Q: A phenylalanine sits among acidic residues on a short helix of the target, a thiol-disulfide oxidoreductase from Planctomycetaceae. The sequences are these.

Target: MGKFLHTSMVLTASFAWVGIAGCSNETAESTTPASEVAADSNLEKPQATEPAATEPAADQPSSTIELTEGEWSDVEEYVAAQKGKVVVVDLWSTSCLPCMTEFPHLVELHEKYGDDIVCMSFNLDYAGIKSKPPSYYRPRVEEFLQSRKAEFRNIMSTVDAIEVFDQLKMNSIPAVLVYGKDGKLAKRFDDTLLQDGEEEAFTYKDDINPFVQSLME

Starting minibinder: NEEAYARLLEEIEQMDLSELDEEELWEIFQLLPGEGYRLKDREIRERHREIIDEIQAVKRERRAQ

The predicted pose of the binder on its target:
């Protein structure tokens, strides 16, 4: 079956190049200002103006939310360091509406069990497009995590999402991996759990939460 | 609306994915993963997975050069 369909053109309207219209910069090319302008790159780090009585999330990028960049192997290392506790790893992206809808339930689990379990997330926004590196996505990922108070470990993938799917043999997100106290993967919740006639493959309420509780005994 | 999704899958099945550049491939990929979570029809789910596997194979080939 897996016959490739042919080389016909890939043409859908949505893929047409973007008519360049233009940018006709009349280029007054301005190579003029060179190093003299860079004089302030070391502006007295004045830093942030001191005060700071309160820090809006926008100006203080990581006041209460931890978001680091990494690969799946960093998730595996973190999980291994949590032996003795159940670990719940949520794989998500800001382009995945069901992921974002279910994400608050991970936060609820974290709040309910505190230090008795470990929750974390692995974000898959990075698409492997050279002009849009992981840092391009970081602000909106941080904004979501802050709005949901995801005060646990969050790692944004530096490997593009398609490669992560291939590495993990995944075909969809949301996906949630639950590791037992022995540090081994106990169950993976993904689309392979969907039964004919059901609305969804799993939810936190009906599937993940009871499973986590069963492992904490 | 799984019938509309099946039509999307059929359009993708007519493409030569190896001819797409990285942005085009990403645009197709991002339409798919969240849909597998709630596709009730088993045949449509299998086609969805096959397309994801093909996209992944294209990426592997490009990495191997």
């Amino acid at each position: 079956m897996g016959k490739f369909l042919h080389t016909s053109m890939v043409l859908t309207a949505s893929f047409a190049w973007v008519g360049i219209a233009g940018c006709s910069n009349e280029t007054a090319e301005s190579t003029t200002p060179a190093s003299e302008v860079a004089a302030d790159s070391n502006l007295e780090k004045p830093q942030a103006t001191e005060p700071a009585a309160t820090e809006p999330a926008a100006d203080q990028p990581s006041s209460t939310i931890e978001l680091t960049e990494g690969e799946w192997s960093d998730v595996e290392e973190y999980v291994a360091a949590q032996k003795g506790k159940v670990v719940v790893v949520d794989l998500w992206s800001t382009s995945c509406l069901p992921c974002m809808t279910e994400f608050p339930h991970l936060v609820e689990l974290h709040e309910k069990y505190g230090d008795d379990i470990v929750c974390m997330s692995f974000n898959l926004d990075y698409a492997g497009i050279k002009s849009k590196p992981p840092s391009y996505y970081r602000p909106r990922v941080e904004e979501f995590l802050q709005s949901r108070k995801a005060e646990f470990r969050n790692i944004m993938s530096t490997v593009d999402a398609i490669e992560v799917f291939d590495q993990l043999k995944m075909n969809s997100i949301p996906a949630v991996l639950v590791y037992g106290k022995d540090g081994k993967l106990a169950k993976r919740f993904d689309d392979t759990l969907l039964q004919d006639g059901e609305e969804e493959a799993f939810t936190y309420k009906d599937d993940i939460n009871p499973f986590v509780q069963s492992l904490m005994e | 609306n799984e019938e509309a999704y099946a039509r999307l899958l059929e359009e993708i099945e007519q493409m030569d994915l190896s001819e797409l550049d990285e942005e085009e491939l990403w645009e197709i990929f991002q339409l798919l993963p969240g849909e597998g979570y709630r596709l009730k029809d088993r045949e449509i789910r299998e086609r969805h997975r096959e397309i994801i596997d093909e996209i992944q194979a294209v990426k592997r080939e490009r990495r191997a050069q």

How do they meet?

A: The binder's second and third helices lie against that residue, target Phe165, and the loop between them reaches an acidic target loop. The binder has 65 residues, so higher numbers always belong to the target. All structures and binding changes here are computed predictions, not observations.

Q: Each round edits the parent, the best binder so far. What comes of alanine in place of Asp16, glutamine in place of Glu24 and tyrosine in place of Pro33?

A: Predicted binding is greatly improved, and this becomes the parent. Pro33 rests on target Phe165 and Ser172. Tyrosine lies against Ser95, Phe165 and Ile173, hydrogen-bonds to Ser93, and bonds through its backbone to Ser172 and Ile173. Unlike proline, it has a backbone NH to donate. The other positions make no lasting contact, so 33 is the likeliest contributor, though it isn't isolated.

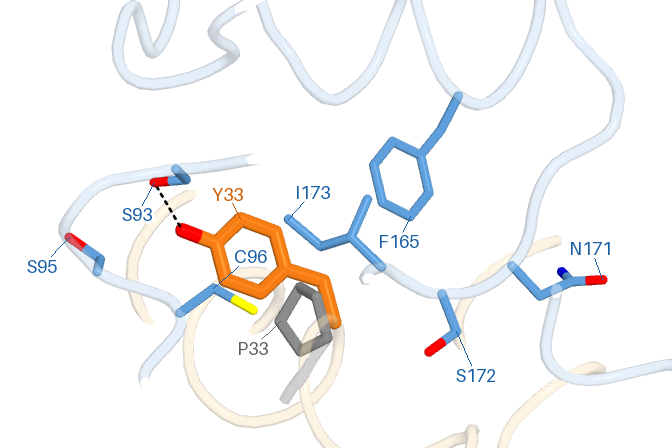
Tyrosine in place of Pro33 near target Ser93, Phe165 and Ile173, with the old side chain gray, the new orange and target residues blue. Throughout, dashed lines are the polar contacts of just the one model drawn; some don't hold up in repeat predictions, and the text doesn't count them.

Q: And lysine in place of Glu11, with arginine in place of Lys40?

A: Predicted binding is essentially unchanged, so the parent stays. In the loop, arginine touches target Glu198 and Glu199 without lysine's salt bridge to Glu199, but keeps the positive charge. Position 11 loses only a glancing contact.

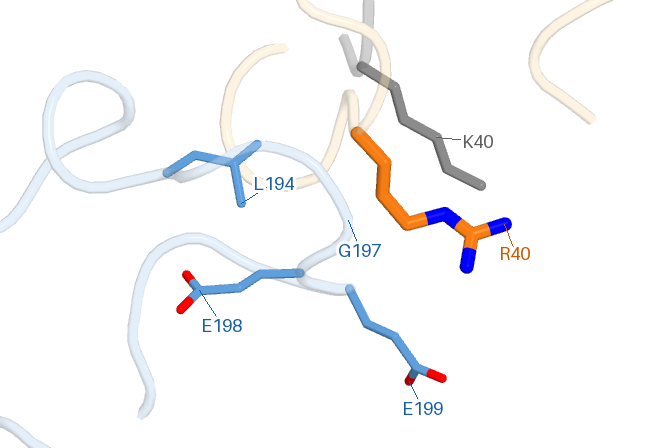
Arginine in place of Lys40, near target Glu198 and Glu199.

Q: What about phenylalanine in place of Tyr37 and leucine in place of Lys59?

A: The pair is computed to be very unfavorable. It removes the hydroxyl from a loop ring lying on target Pro98 and Pro174, and the charge that pairs with Asp160. The binder cannot be placed reliably, and either loss could be responsible.

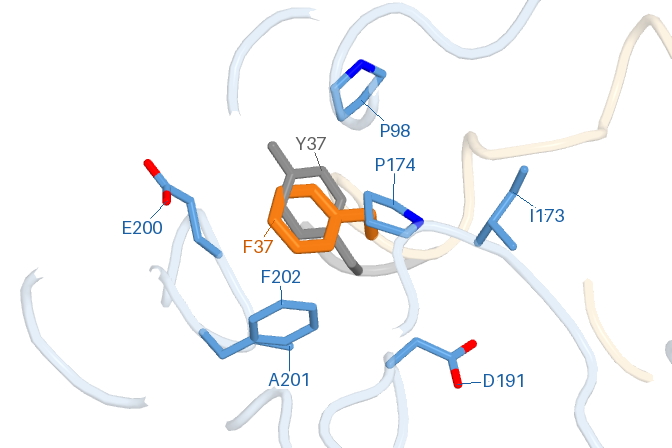
Phenylalanine in place of Tyr37, with target Pro98, Pro174 and Glu200.

Q: Methionine in place of Gln30, and glutamine in place of Asp53?

A: These are predicted to improve binding, and both carry forward. Methionine stays against target Ser95 but gives up a hydrogen bond, while Gln53 preserves the bond to Asn171. Shedding a negative charge near an acidic surface may help, but the contacts don't explain the gain.

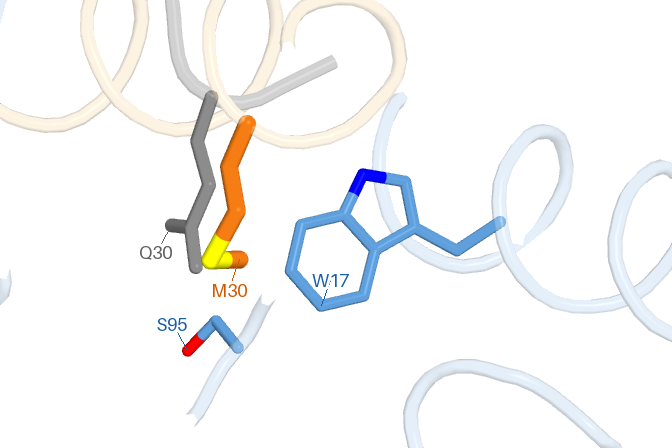
Methionine in place of Gln30, near target Trp17 and Ser95.

Q: How do isoleucine in place of Glu27 and leucine in place of Ile52 fare?

A: The prediction hardly moves, and neither is kept. Ile27 picks up target Phe15, and leucine leans on Asn171 much as isoleucine does.

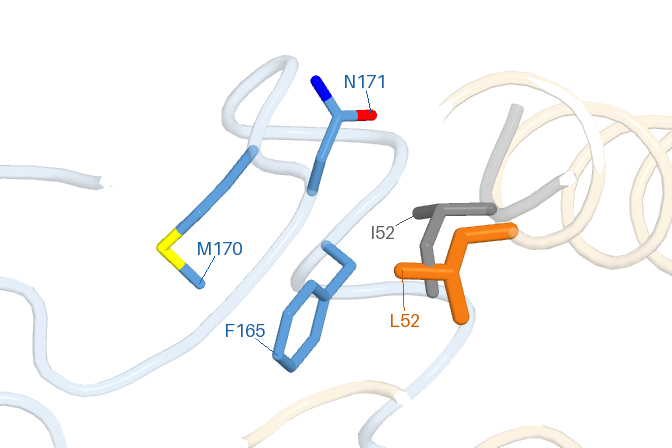
Leucine in place of Ile52, near target Phe165 and Asn171.

Q: Valine in place of Phe29, threonine in place of Leu39 and glutamate in place of Arg63?

A: Predicted binding is sharply reduced, with no dependable arrangement of the complex. In the parent, Phe29 covers target Ala161, Ile162 and Phe165, Leu39 grazes Leu194, and Arg63 pairs with Glu163 and Asp166. Lost hydrophobic cover and charge repulsion are both plausible causes.

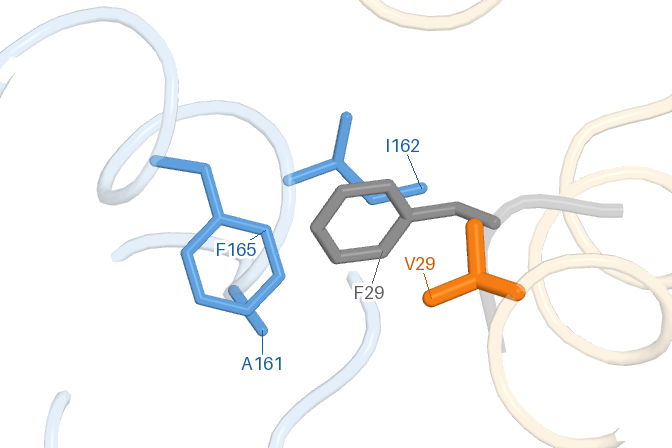
Valine in place of Phe29, with target Ala161, Ile162 and Phe165.

Q: What of lysine in place of both Glu27 and Glu35, with valine in place of Ile55?

A: That is predicted to impair binding. Position 27 still lacks a stable contact, 35 still brushes target Ser172, and 55 still meets Ile162. The binder shifts, however, with Arg42 losing a salt bridge to Asp196 and Arg38 gaining one to Glu200. No single edit clearly accounts for it.

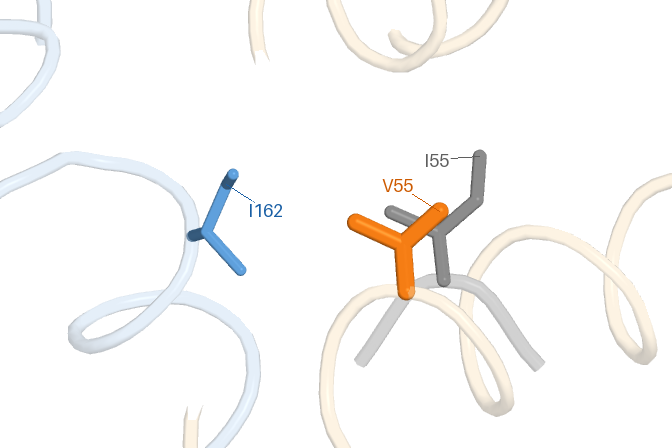
Valine in place of Ile55, beside target Ile162.

Q: Valine in place of Phe29 and of Arg45, plus isoleucine in place of Tyr37?

A: The combination is computed to be strongly unfavorable. Val29 retains only target Ile162, Ile37 retains only Pro98, and Val45 loses the salt bridge to Asp196. The binder moves, perhaps because short branched side chains cannot fill the space the rings occupy.

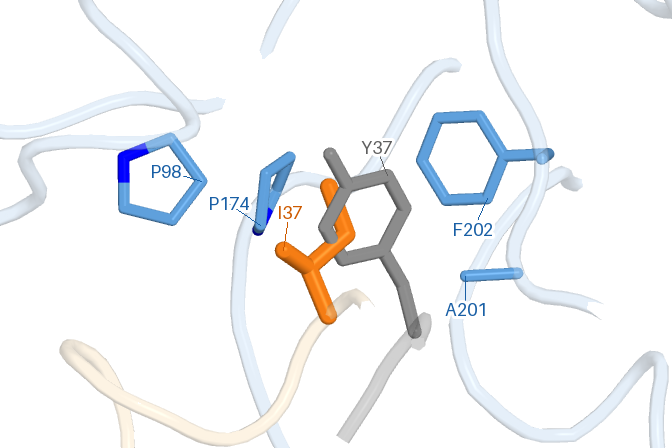
Isoleucine in place of Tyr37 near target Pro98 and Pro174, with the old binder overlaid on the new pose.

Q: Glutamate in place of Lys40, and leucine in place of Arg45?

A: Predicted binding falls steeply. Glu40 brings a negative charge beside target Glu199. Leu45 touches Asp191 and Leu194 but cannot pair with Asp196, and the binder shifts. This acidic loop probably prefers positive partners.

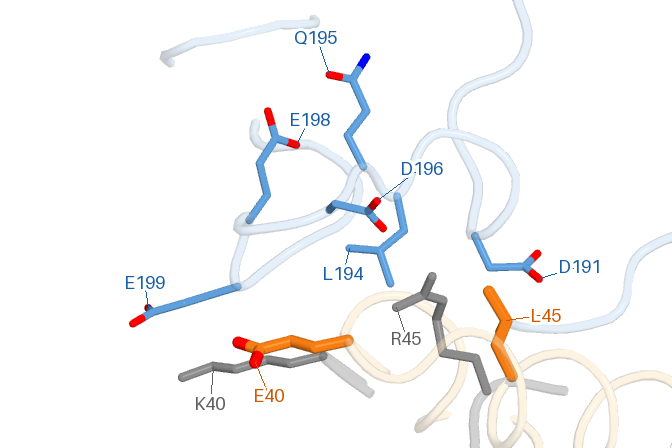
Glutamate in place of Lys40 and leucine in place of Arg45, near target Leu194, Asp196 and Glu199.

Q: How about asparagine in place of Gln24 and arginine in place of Tyr37?

A: They are predicted to impair binding severely, leaving the binder's placement uncertain. Gln24 has no regular target partner, so suspicion falls on trading the ring against Pro98 and Pro174 for a flexible, charged chain.

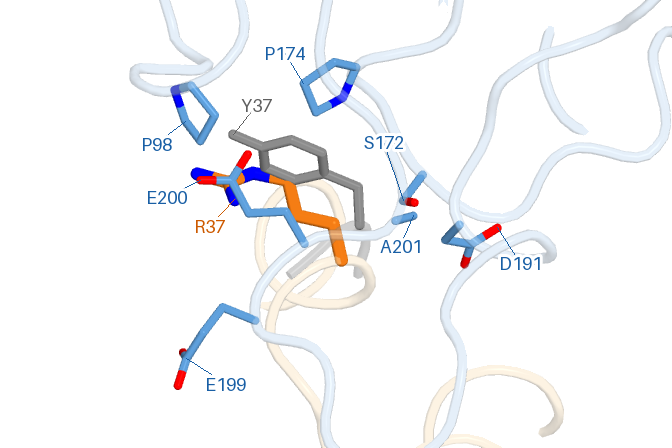
Arginine in place of Tyr37, with target Pro98, Pro174 and Asp191.

Q: Valine in place of Trp26, with isoleucine in place of Gly34?

A: Predicted binding is reduced. Valine keeps target Ala127 and Ile129 but loses Ala161 and Ile162. Isoleucine presses on Cys96, which glycine only skims, and the binder shifts. Crowding in the loop may matter as much as the missing ring.

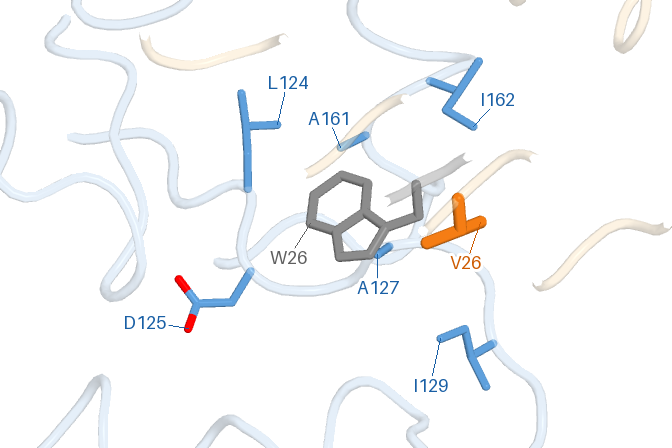
Valine in place of Trp26, near target Ala127, Ile129 and Ile162.

Q: And threonine in place of both Trp26 and Gln56?

A: This is computed to be favorable and becomes the parent. Thr26 touches the same residues as the similarly sized valine, but adds a hydrogen bond to the target's Ala127 backbone, which may offset the lost bulk. On the third helix, Thr56 trades a bond to the Met170 backbone for contact with Ile162, keeping Phe165 and Asp166. Neither edit can be credited alone.

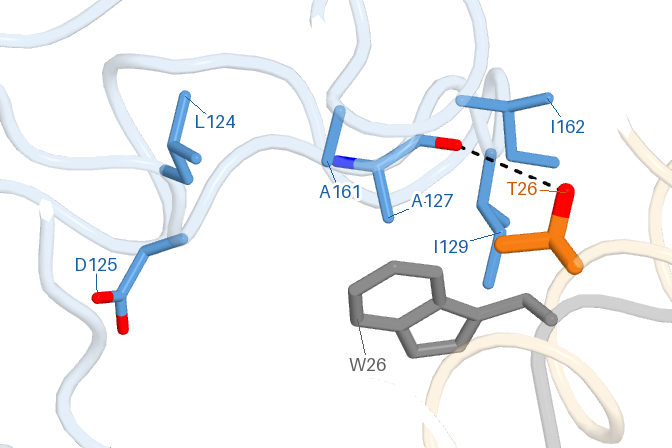
Threonine in place of Trp26, near target Ala127 and Ile129.

Q: Alanine in place of Gln14, and glycine in place of Arg38?

A: A large loss of binding is predicted. Ala14 scarcely reaches the target, while Gly38 gives up contact with Glu200. The binder shifts, breaking links from Arg45, His48 and Arg49 to target Asp196, Asn171 and Asp191. Glycine may loosen the loop as well as removing a charge.

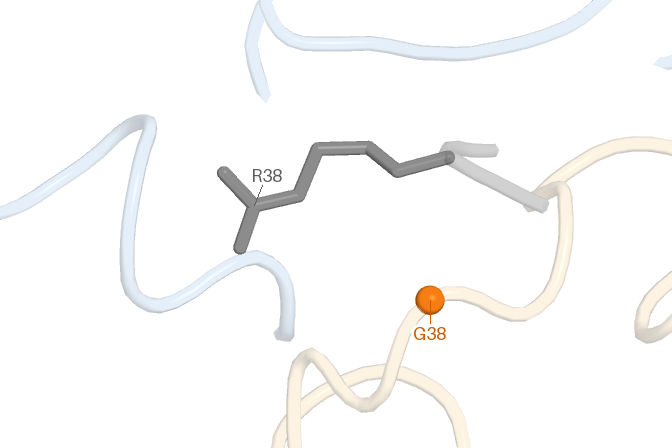
Glycine in place of Arg38, with the old binder overlaid on the new pose.

Q: What about arginine in place of both Leu8 and Glu11, with tyrosine in place of Lys40?

A: These are computed to be highly unfavorable. Tyrosine still touches target Glu198 and Glu199 but forfeits the salt bridge. Positions 8 and 11 stay off the interface, though arginine at 8 might disturb the binder's own fold.

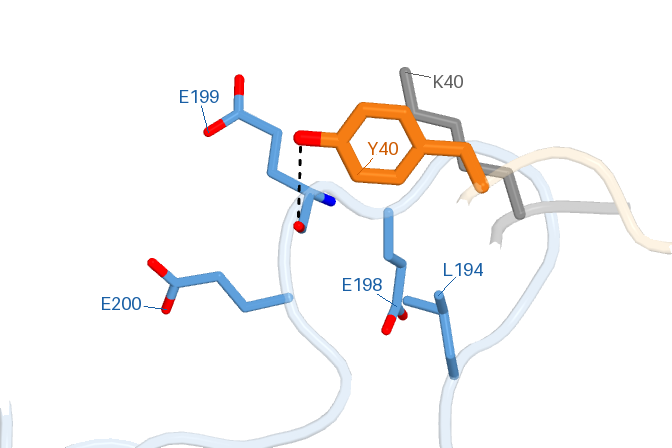
Tyrosine in place of Lys40, near target Glu198 and Glu199.

Q: Leucine in place of Tyr33, and alanine in place of Arg49?

A: Predicted binding is about level, so the parent stands. Leucine loses the bond to target Ser93 but preserves the packing and backbone bonds, suggesting these matter more than tyrosine's hydroxyl. Alanine stays on Asn171 and gives up both links to Asp191.

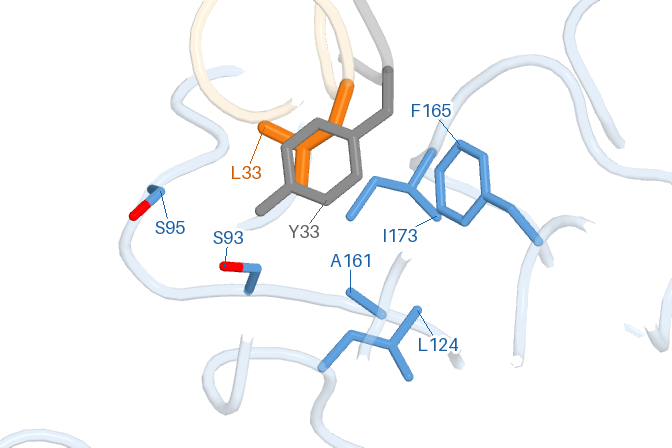
Leucine in place of Tyr33, near target Ser93, Phe165 and Ile173.

Q: Proline in place of Leu8, with asparagine in place of Arg49?

A: The pair is predicted to impair binding. Asparagine keeps target Asn171 and hydrogen-bonds to Asp191 without the salt bridge. Since alanine appears tolerated there, proline disrupting the first helix is the likelier cause.

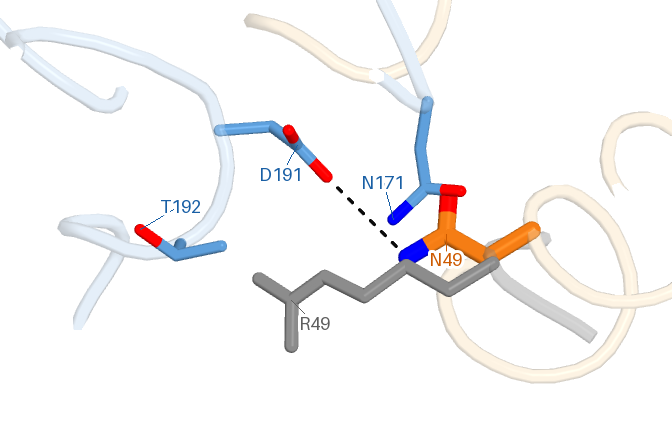
Asparagine in place of Arg49, near target Asn171 and Asp191.

Q: Which design comes out best?

A: The one carrying Ala16, Gln24, Thr26, Met30, Tyr33, Gln53 and Thr56. It is predicted to bind far better than the start, with a confidently modelled interface.

Its sequence: NEEAYARLLEEIEQMALSELDEEQLTEIFMLLYGEGYRLKDREIRERHREIIQEITAVKRERRAQ

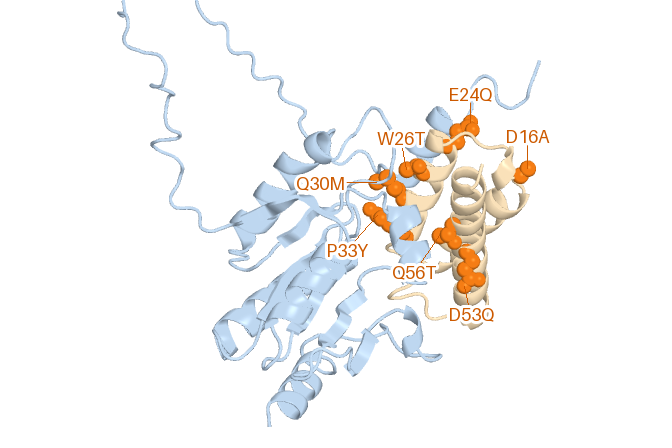
The whole complex, with the target pale blue, the binder pale orange and side chains that differ from the start as orange spheres.

Q: So what does this target want from a binder?

A: The predictions favor a hydrophobic center around target Ile162 and Phe165, supplied by Phe29 and by tyrosine or leucine at 33, whose backbone pairs with Ile173. They favor Tyr37 against the target's prolines, and threonines at 26 and 56 together. Around these, positive side chains suit the acidic patches: Arg38, lysine or arginine at 40, and Arg45 face the loop from Asp196 to Glu200, while Lys59, Arg60 and Arg63 face Asp160, Glu163 and Asp166.

Because the edits come in groups, individual blame remains an inference. Still, the predictions argue against replacing Phe29 or Tyr37, removing or reversing those positive charges, adding bulk at Gly34, or putting proline or a charge in place of Leu8.